# Mutational analysis of a nanobody designed against Arp2/3 complex subunit 5

The target was actin-related protein 2/3 complex subunit 5 from Mucoromycotina.

Target sequence: MNYNWRTIDIDQYDEDAYTEDEILASFESQMPADQAEALAQTQSTDVRNLLTRGEYGNALLRALEDPPYGRHLTQAKSIITQTVVDTLSLIRATDIESTISTLSFDQKDLLMKYLYAGLAKPELYNSGVLLTWHEKLTKIAGTGCIVRVMSDKRTVL

Starting nanobody, numbered sequentially along the chain: QVKLQQSGGGLVQPGGSLRLSCAASESLNDNHHVGWYRQAPGNQRELVATILSRGFTIYADSVKGRFTISRDNAKNTVYLQMNNLEPGDTAVYYCNLRYWNGYGDDYEYWGQGTQVTVSS

Predicted starting complex, target first:
Amino acid sequence: MNYNWRTIDIDQYDEDAYTEDEILASFESQMPADQAEALAQTQSTDVRNLLTRGEYGNALLRALEDPPYGRHLTQAKSIITQTVVDTLSLIRATDIESTISTLSFDQKDLLMKYLYAGLAKPELYNSGVLLTWHEKLTKIAGTGCIVRVMSDKRTVL
Amino acid sequence: QVKLQQSGGGLVQPGGSLRLSCAASESLNDNHHVGWYRQAPGNQRELVATILSRGFTIYADSVKGRFTISRDNAKNTVYLQMNNLEPGDTAVYYCNLRYWNGYGDDYEYWGQGTQVTVSS
């Protein structure tokens, strides 16, 4: 599985710059969509098992593994976004900060990506819960996390 | 403040069915998570099934395909339909209601418990 490729960050005013499609393709997963969906379903099942055992921190860590970057991976992205947001919803409000503190820098940035993905779908997810997670994550990780997430072309949407 | 009144337990043979009910004293809405837990003697209380806000469900592996959680907000009631019961399902079952809209207090309420016994 080939993911988290280093992207080429080319100034968009350079006449030799890649097209948007070429830039996106440079870091997208090569995995077929049906295989990525199956792995996402396995990952979702693993998370649900951890949640039923009360291992909420471990559930979040598992949900954040191997993000499905790629425009062709719509179903895998949907499965994992649902899985992440459901995990966040089950964590008690008093445990949010301690849970965030266990995440690596890269995992905090990835969590922020999923918060924006969930906020984009208020018909599916409770925005109040996600906004509280966003507030706590920003407090711990700093506003630089938001800037990195907003400028990163590797998306979970 | 919120009271949860449970009913529907009892003794049943293996392979049988029961439906547990849990009536809440306040209106249920989309900010409520509702769930069922169980505790066998000597064990910790474990999650059986939960409905998150907006209807997404989570089931323990041991009950998938056999149990169905549902809610009827008009009746302020949560249900657990338990089919194909096994002796290992013997436990006290508790309904759980959590209210948290993302802001303010994160409240949790428990029903009084209902014994389910599966034996031949």
């Amino acid at each position: 599985m080939n993911y988290n490729w280093r992207t080429i960050d080319i100034d968009q005013y350079d006449e030799d710059a890649y097209t948007e499609d070429e830039i996106l393709a440079s870091f997208e997963s090569q995995m077929p969509a049906d295989q990525a969906e199956a792995l996402a379903q396995t990952q979702s099942t693993d998370v649900r098992n951890l949640l039923t055992r009360g291992e909420y921190g471990n559930a979040l860590l598992r949900a954040l593994e191997d993000p499905p970057y790629g425009r062709h991976l719509t179903q895998a992205k949907s499965i994992i976004t649902q899985t992440v947001v459901d995990t966040l919803s089950l964590i008690r409000a008093t445990d949010i900060e301690s849970t965030i503190s266990t995440l690596s820098f890269d995992q905090k940035d990835l969590l922020m990506k999923y918060l924006y993905a969930g906020l984009a779908k208020p018909e599916l997810y409770n925005s109040g819960v996600l906004l509280t997670w966003h507030e706590k994550l920003t407090k711990i990780a700093g506003t630089g996390c938001i800037v990195r997430v907003m400028s990163d072309k590797r998306t979970v949407l | 403040q919120v009271k949860l009144q449970q009913s529907g337990g009892g003794l049943v043979q293996p392979g049988g069915s029961l439906r547990l009910s849990c009536a809440a004293s306040e209106s249920l809405n989309d900010n409520h998570h509702v769930g069922w837990y169980r505790q066998a003697p000597g064990n910790q209380r474990e999650l059986v099934a939960t409905i998150l806000s907006r209807g997404f469900t989570i089931y323990a592996d041991s009950v998938k395909g056999r149990f169905t959680i549902s809610r009827d907000n008009a009746k302020n009631t949560v249900y657990l339909q338990m089919n194909n019961l096994e002796p290992g399902d013997t436990a006290v079952y508790y309904c759980n209601l959590r209210y948290w809209n993302g802001y303010g207090d994160d409240y949790e309420y428990w029903g009084q418990g209902t014994q389910v016994t599966v034996s031949s």

All structures and binding effects described here were predicted computationally, and none was measured.

## F56S/I58L

The CDR2 double mutant F56S/I58L was a better predicted binder than the starting nanobody. F56 had rested against target Q82, whereas serine hydrogen-bonded to both Q82 and D86, suggesting that this polar helical surface suited a small hydroxyl group. Leucine at 58 kept the isoleucine's contact with target R48 and also reached L51. The comparison could not apportion the gain between the mutations, and both entered the parent sequence, the best design so far.

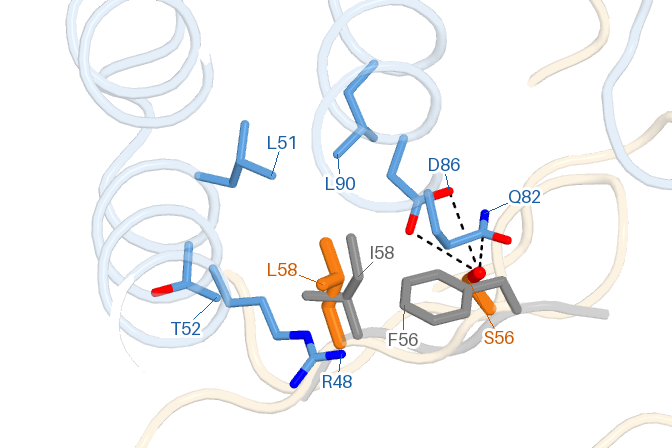
F56S and I58L near target R48, L51, Q82 and D86, with old side chains in gray, new ones in orange and target residues in blue. Throughout, dashed lines are the polar contacts of just the one model drawn; the text counts only contacts that most of the models share.

## R54L

Predicted affinity increased with R54L in CDR2. The arginine had hydrogen-bonded to the backbone of target P122 and E123 and touched N126. Leucine gave up those bonds and lay against Y125 and N126 in the same loop, while nanobody W100 lost contact with target I96. Nonpolar packing beside the tyrosine may have been worth more than hydrogen bonds from a long, flexible side chain. R54L was carried forward.

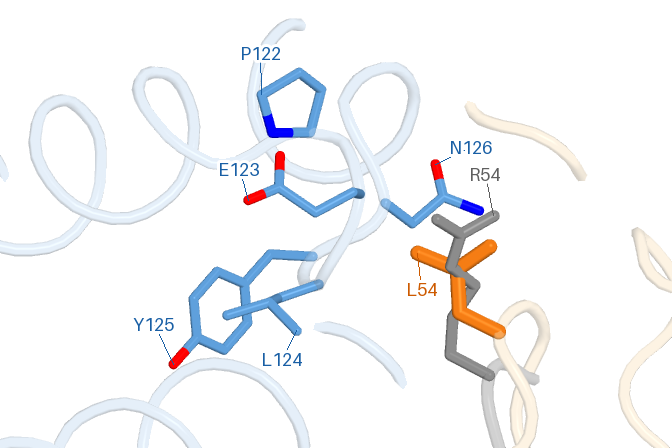
R54L beside target residues P122 to N126.

## L58D

L58D was predicted to weaken binding severely. L58 had sat against target R48 and L51, but the aspartate mutant could not be placed reliably on the target. Although a carboxylate might seem a natural partner for R48, the position probably needed nonpolar bulk against L51 and the arginine's aliphatic stem. Leucine was retained.

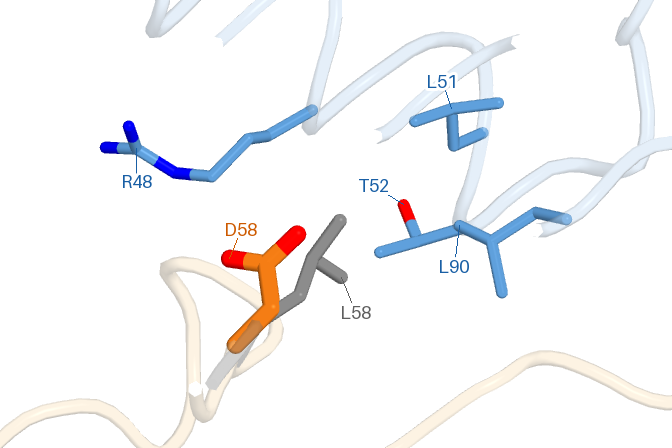
L58D with target R48, L51, T52 and L90.

## L58F/Y107E

Combining L58F with Y107E lowered predicted affinity. Phenylalanine extended the contacts of position 58 from target R48 and L51 to T52 and L90, while neither residue at 107 engaged the target consistently. In CDR3, however, D106 lost its salt bridge and backbone hydrogen bond to target R92, and G102 lost its bond to target T132. These losses may have outweighed the broader packing. Either mutation could have caused them, and neither was kept.

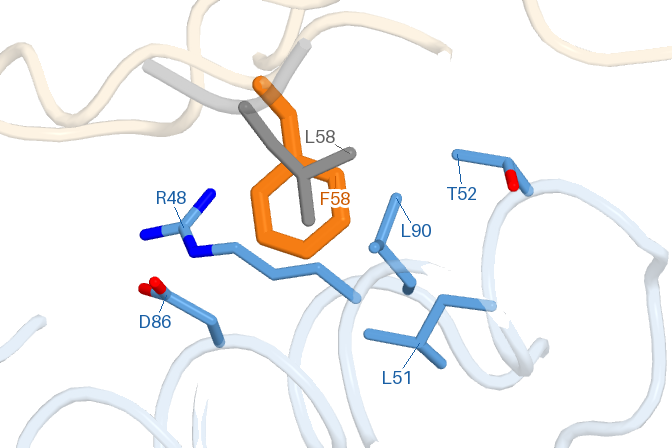
L58F among target R48, L51, T52, D86 and L90.

## G102K/D106N

The CDR3 mutant G102K/D106N was a poorer predicted binder and was set aside. The backbone of G102 had hydrogen-bonded to target T132, whereas lysine found no stable partner. D106 had formed a salt bridge with target R92, along with packing and hydrogen bonds to R92 and A93; asparagine kept only the packing against A93. Its shape resembles aspartate's, so the missing charge was a plausible cause, although G102K may also have contributed.

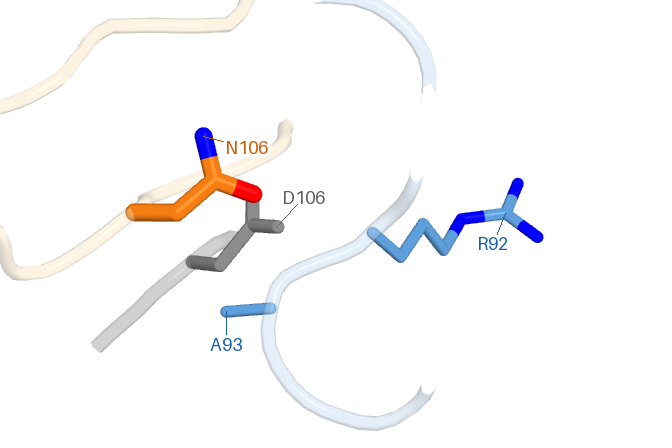
D106N next to target R92 and A93.

## L52P/S56L

L52P/S56L was expected to hurt binding. In CDR2, L52 had covered target D86 and L90, and proline made no lasting contact in its place. Leucine at 56 only grazed target R48 and D86, without the serine's hydrogen bond to D86. Each mutation thus removed an interaction with the same helix, and the parent sequence was left unchanged.

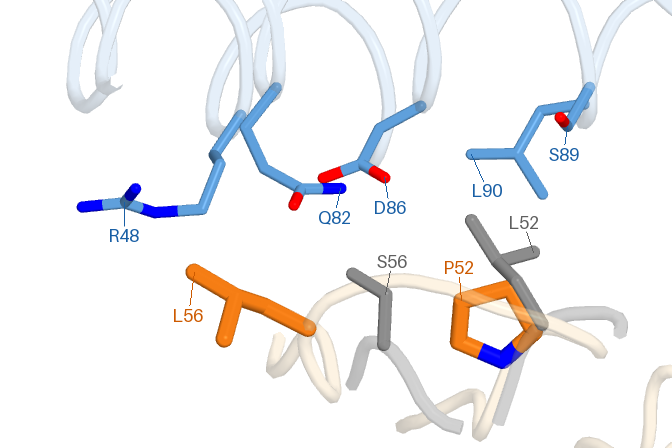
L52P and S56L facing target R48, Q82, D86, S89 and L90.

## Y103P

Y103P left predicted affinity essentially unchanged. The CDR3 tyrosine had only brushed target L131, whereas proline settled against L131, T132 and E135. Nearby, nanobody W100 exchanged contact with target A93 for S89, I96 and G128, and the backbone of D106 lost its bond to target R92. Gains and losses may have cancelled. With no advantage for proline, tyrosine stayed.

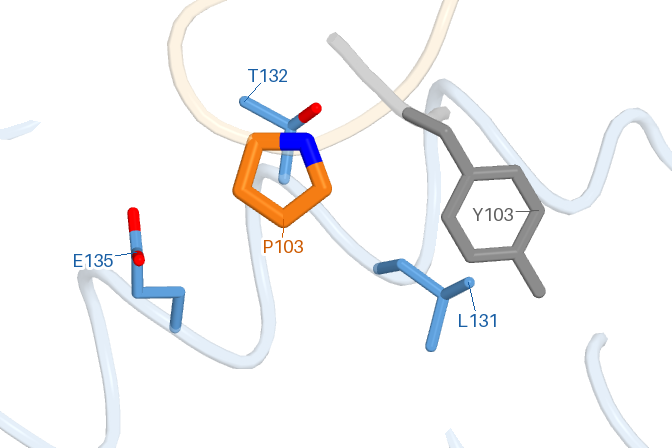
Y103P near target L131, T132 and E135, with the old binder laid onto the new pose.

## D106L

Predicted affinity fell with D106L, which was not adopted. Leucine made only marginal contact with target A93 and lost the aspartate's salt bridge and hydrogen bonds. The nanobody also shifted on the target: S53 gained a hydrogen bond to target D86 as S56 lost its own, and L54 left target Y125. This single mutation suggested that D106 helped to hold the whole binding orientation.

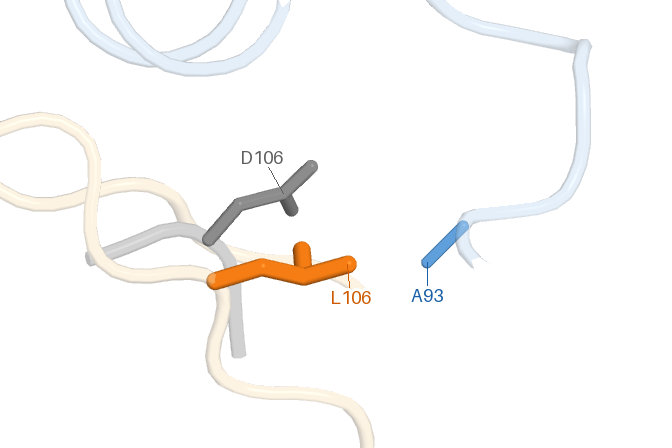
D106L beside target A93, with the old binder laid onto the new pose.

## S56F

Restoring the original phenylalanine with S56F gave a much poorer predicted binder. The ring leaned on target R48, and the serine's hydrogen bond to D86 disappeared. New contacts from nanobody L58 to target T52 and from W100 to target I96 did not compensate. By isolating position 56, this mutant supported the inference that serine had contributed to the gain from F56S/I58L. S56 was kept.

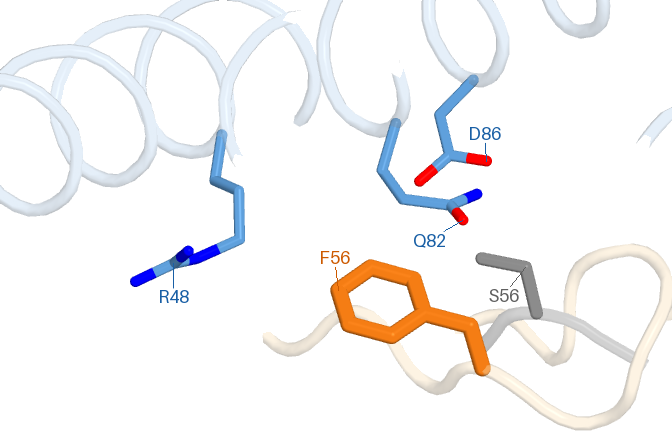
S56F with target R48, Q82 and D86.

## S56I/Y103S

With S56I/Y103S, predicted affinity decreased sharply. Isoleucine lay against target Q82 but could not hydrogen-bond to D86, and serine at 103 traded the tyrosine's faint contact with target L131 for a faint one with T132. Position 56 was the likelier cause, since the leucine and phenylalanine mutants had also lost the bond and fared worse, but Y103S was not tested alone. Both mutations were discarded.

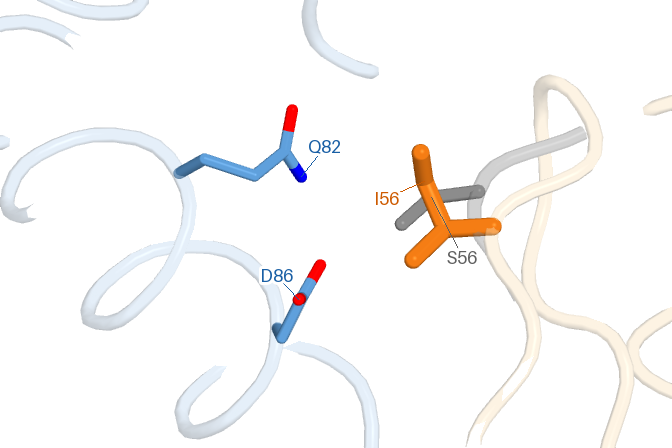
S56I near target Q82 and D86.

## N101Y

N101Y in CDR3 was predicted to weaken binding. The asparagine had made only glancing contacts with target N126, G128 and V129, and tyrosine made no persistent ones. Nanobody W100 gained contact with target G128, while the backbone of D106 lost its bond to target R92. The larger ring may have disturbed the loop, although the contacts offered no firm explanation. N101 remained.

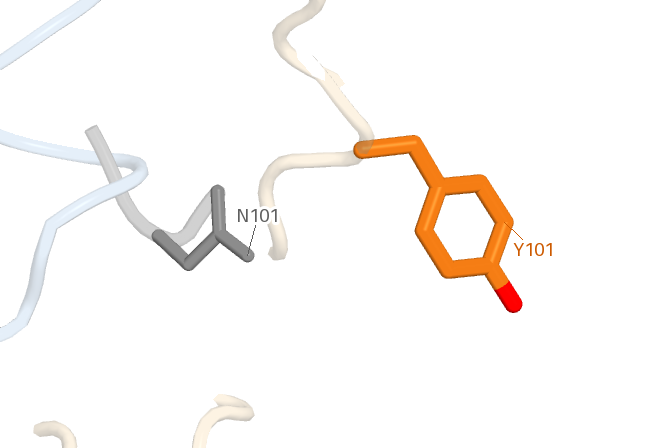
N101Y, with the old binder laid onto the new pose and no target residue close enough to draw.

## G102Q/D106M

G102Q/D106M reduced predicted affinity and was not carried forward. Glutamine scarcely reached target L131 and methionine scarcely reached A93, so the glycine's bond to T132 and the aspartate's interactions with R92 were both lost. The backbone of nanobody G104 bonded to target T132 instead, as it had in G102K/D106N, but R98 lost its bond to target I91. The rearranged loop apparently could not replace the original polar network.

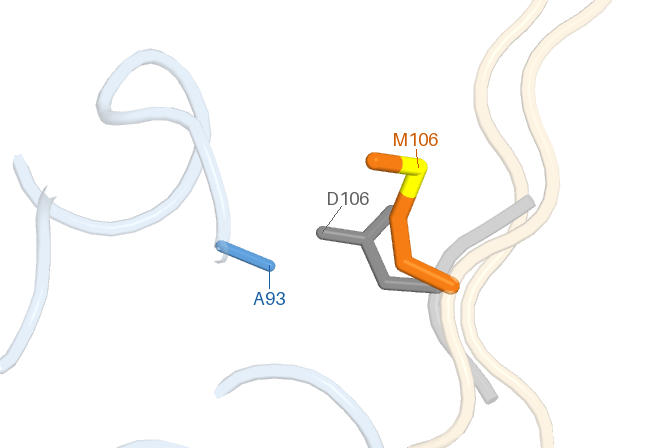
D106M beside target A93, with the old binder laid onto the new pose.

## L58T/D106Y

L58T/D106Y was expected to hurt binding substantially, and the parent sequence stood. The smaller, more polar threonine kept contact with target R48 but not L51. Tyrosine at 106 touched target A93 without engaging R92, and nanobody R98 lost its packing against R92 and its bond to target I91. Weakening CDR2 and CDR3 together could account for the size of the drop, though their shares were unresolved.

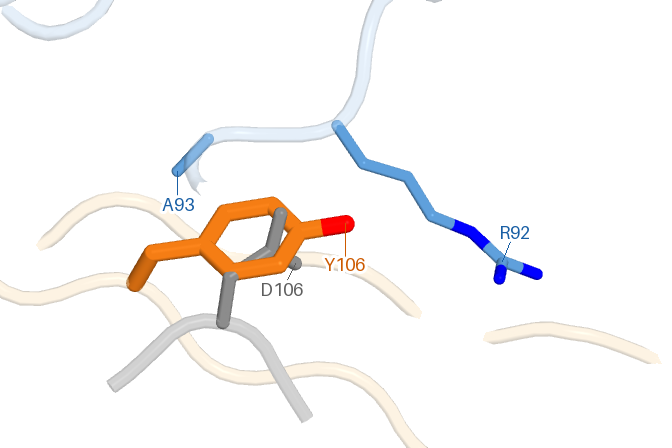
D106Y with target R92 and A93.

## L28F

Predicted affinity rose with L28F in CDR1. Neither leucine nor phenylalanine made sustained contact with the target, although framework residue D61 gained a salt bridge to target R48. The ring might have altered packing within the nanobody, but the contacts did not establish how the benefit arose. L28F joined the parent sequence.

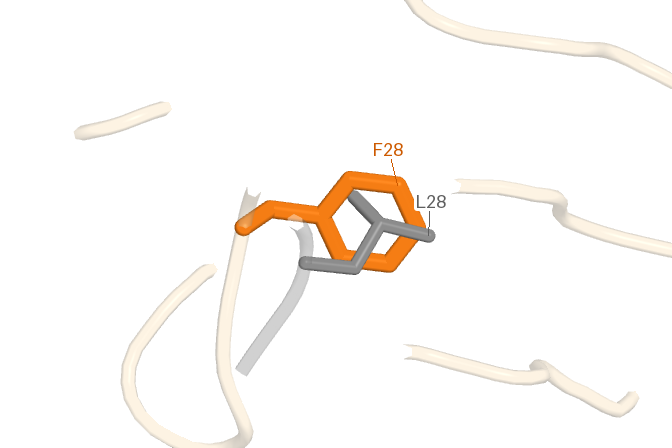
L28F, with no target residue close enough to draw.

## D106M

On its own, D106M gave a poorer predicted binder. Methionine preserved the packing against target R92 and A93 but none of the aspartate's polar interactions, and framework residue L47 lost its hold on target T52. Because filling the space was insufficient, the charge and hydrogen bonding of D106 appeared to be what mattered. Aspartate was retained.

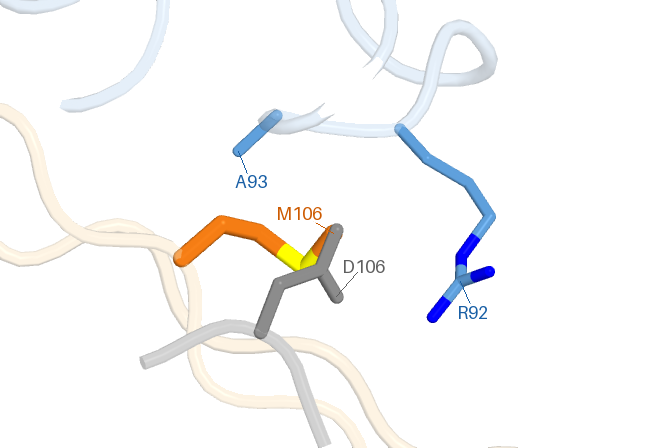
D106M against target R92 and A93.

## G102L

The single mutation G102L decreased predicted affinity and was dropped. Leucine skimmed target S127, G128 and L131 but lacked the glycine's backbone hydrogen bond to T132. Nanobody R98 also lost its bond to target I91 and its packing against R92. Lysine and glutamine at 102 had likewise failed to keep the T132 bond, suggesting that the loop needed glycine's small size or backbone freedom.

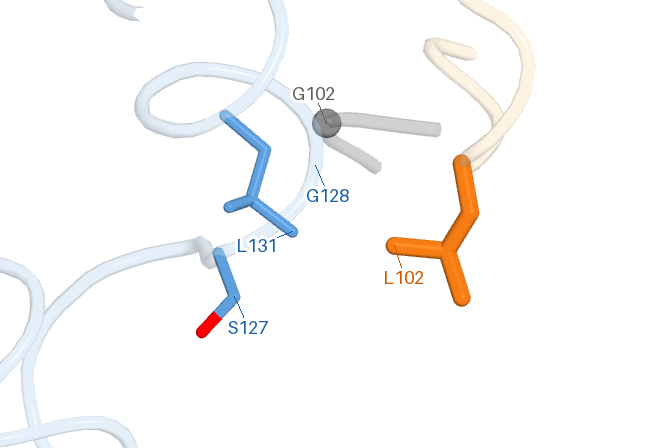
G102L near target S127, G128 and L131, with the old binder laid onto the new pose.

## L52F/Y107D

For L52F/Y107D, the model predicted weaker binding. Phenylalanine kept the leucine's contacts with target D86 and L90 and added S89, while position 107 stayed out of the interface. Elsewhere, nanobody L47 and G102 lost their backbone bonds to target T52 and T132, respectively, and D61 lost its salt bridge to target R48. Either the bulkier ring or the added charge could have unsettled these interactions. Neither mutation was adopted.

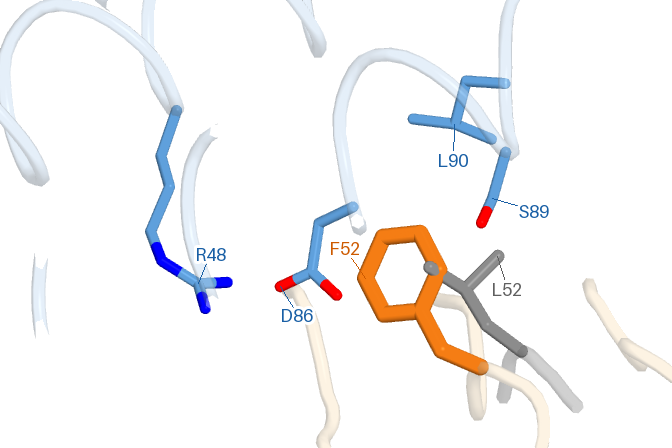
L52F among target R48, D86, S89 and L90.

## R98L

R98L in CDR3 lowered predicted affinity, so arginine was kept. R98 lay close to the like-charged target R92, but it also hydrogen-bonded to the backbone of target S89, L90 and I91 at the end of a helix. Leucine retained only the packing against R92, and nanobody G102 and D106 lost their backbone bonds to the target. The arginine's hydrogen bonds probably outweighed any repulsion.

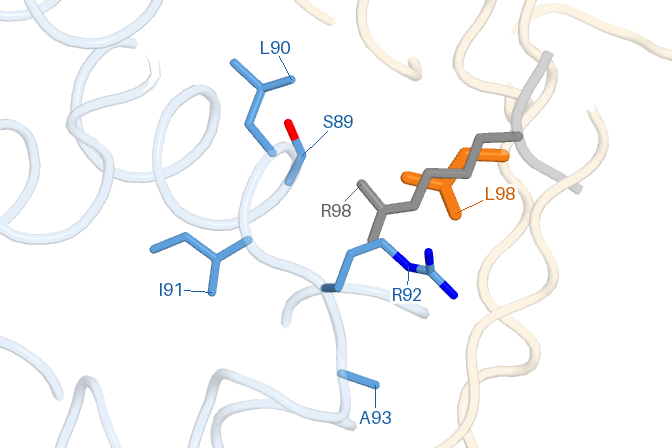
R98L beside target residues S89 to A93.

## The resulting design

The best design carried L28F/R54L/F56S/I58L. It was a far better predicted binder than the starting nanobody, and its interface was modelled with confidence.

Final sequence: QVKLQQSGGGLVQPGGSLRLSCAASESFNDNHHVGWYRQAPGNQRELVATILSLGSTLYADSVKGRFTISRDNAKNTVYLQMNNLEPGDTAVYYCNLRYWNGYGDDYEYWGQGTQVTVSS

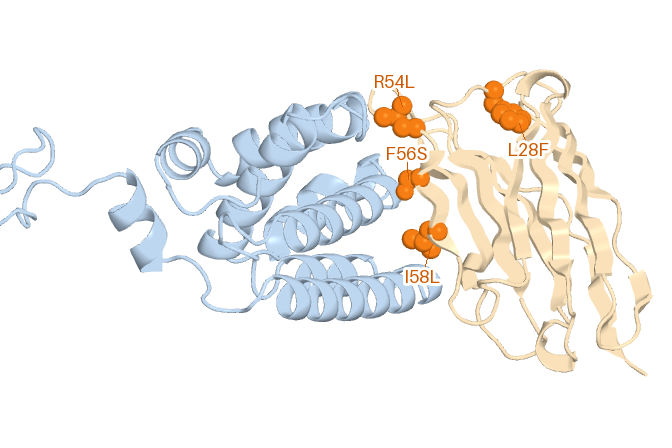
The final complex, with the target in pale blue, the binder in pale orange and side chains that differ from the start as orange spheres.

## What the predictions favored against this target

The predictions favored a polar network around target S89 to A93. Nanobody R98 donated hydrogen bonds to the target backbone, while D106 and the unmutated E108 formed salt bridges with target R92. Every mutant lacking aspartate at 106 was a poorer predicted binder. Further along CDR3, glycine was preferred at 102, where it bonded to target T132, and asparagine was preferred to tyrosine at 101. Position 103 tolerated proline. W100, against target A93 and V129, was never varied.

In CDR2, the predictions favored a small hydrogen-bonding residue at 56, facing target Q82 and D86, surrounded by medium-sized nonpolar side chains. Leucine served at 54 against the target's L124 and Y125 loop, at 58 against target R48, and at 52 against target D86 and L90, although alternatives at 52 were tested only in double mutants. Framework residues L47, A60 and D61 completed the interface at target R48, N49 and T52. Outside it, phenylalanine was favored at 28 for reasons that remained unclear.

The changes to avoid, by these predictions, were hydrophobic residues at 56, aspartate at 58, added bulk at 102, and loss of the charged side chains at 98 and 106. Broader packing generally did not make up for lost hydrogen bonds and salt bridges, with R54L the notable exception.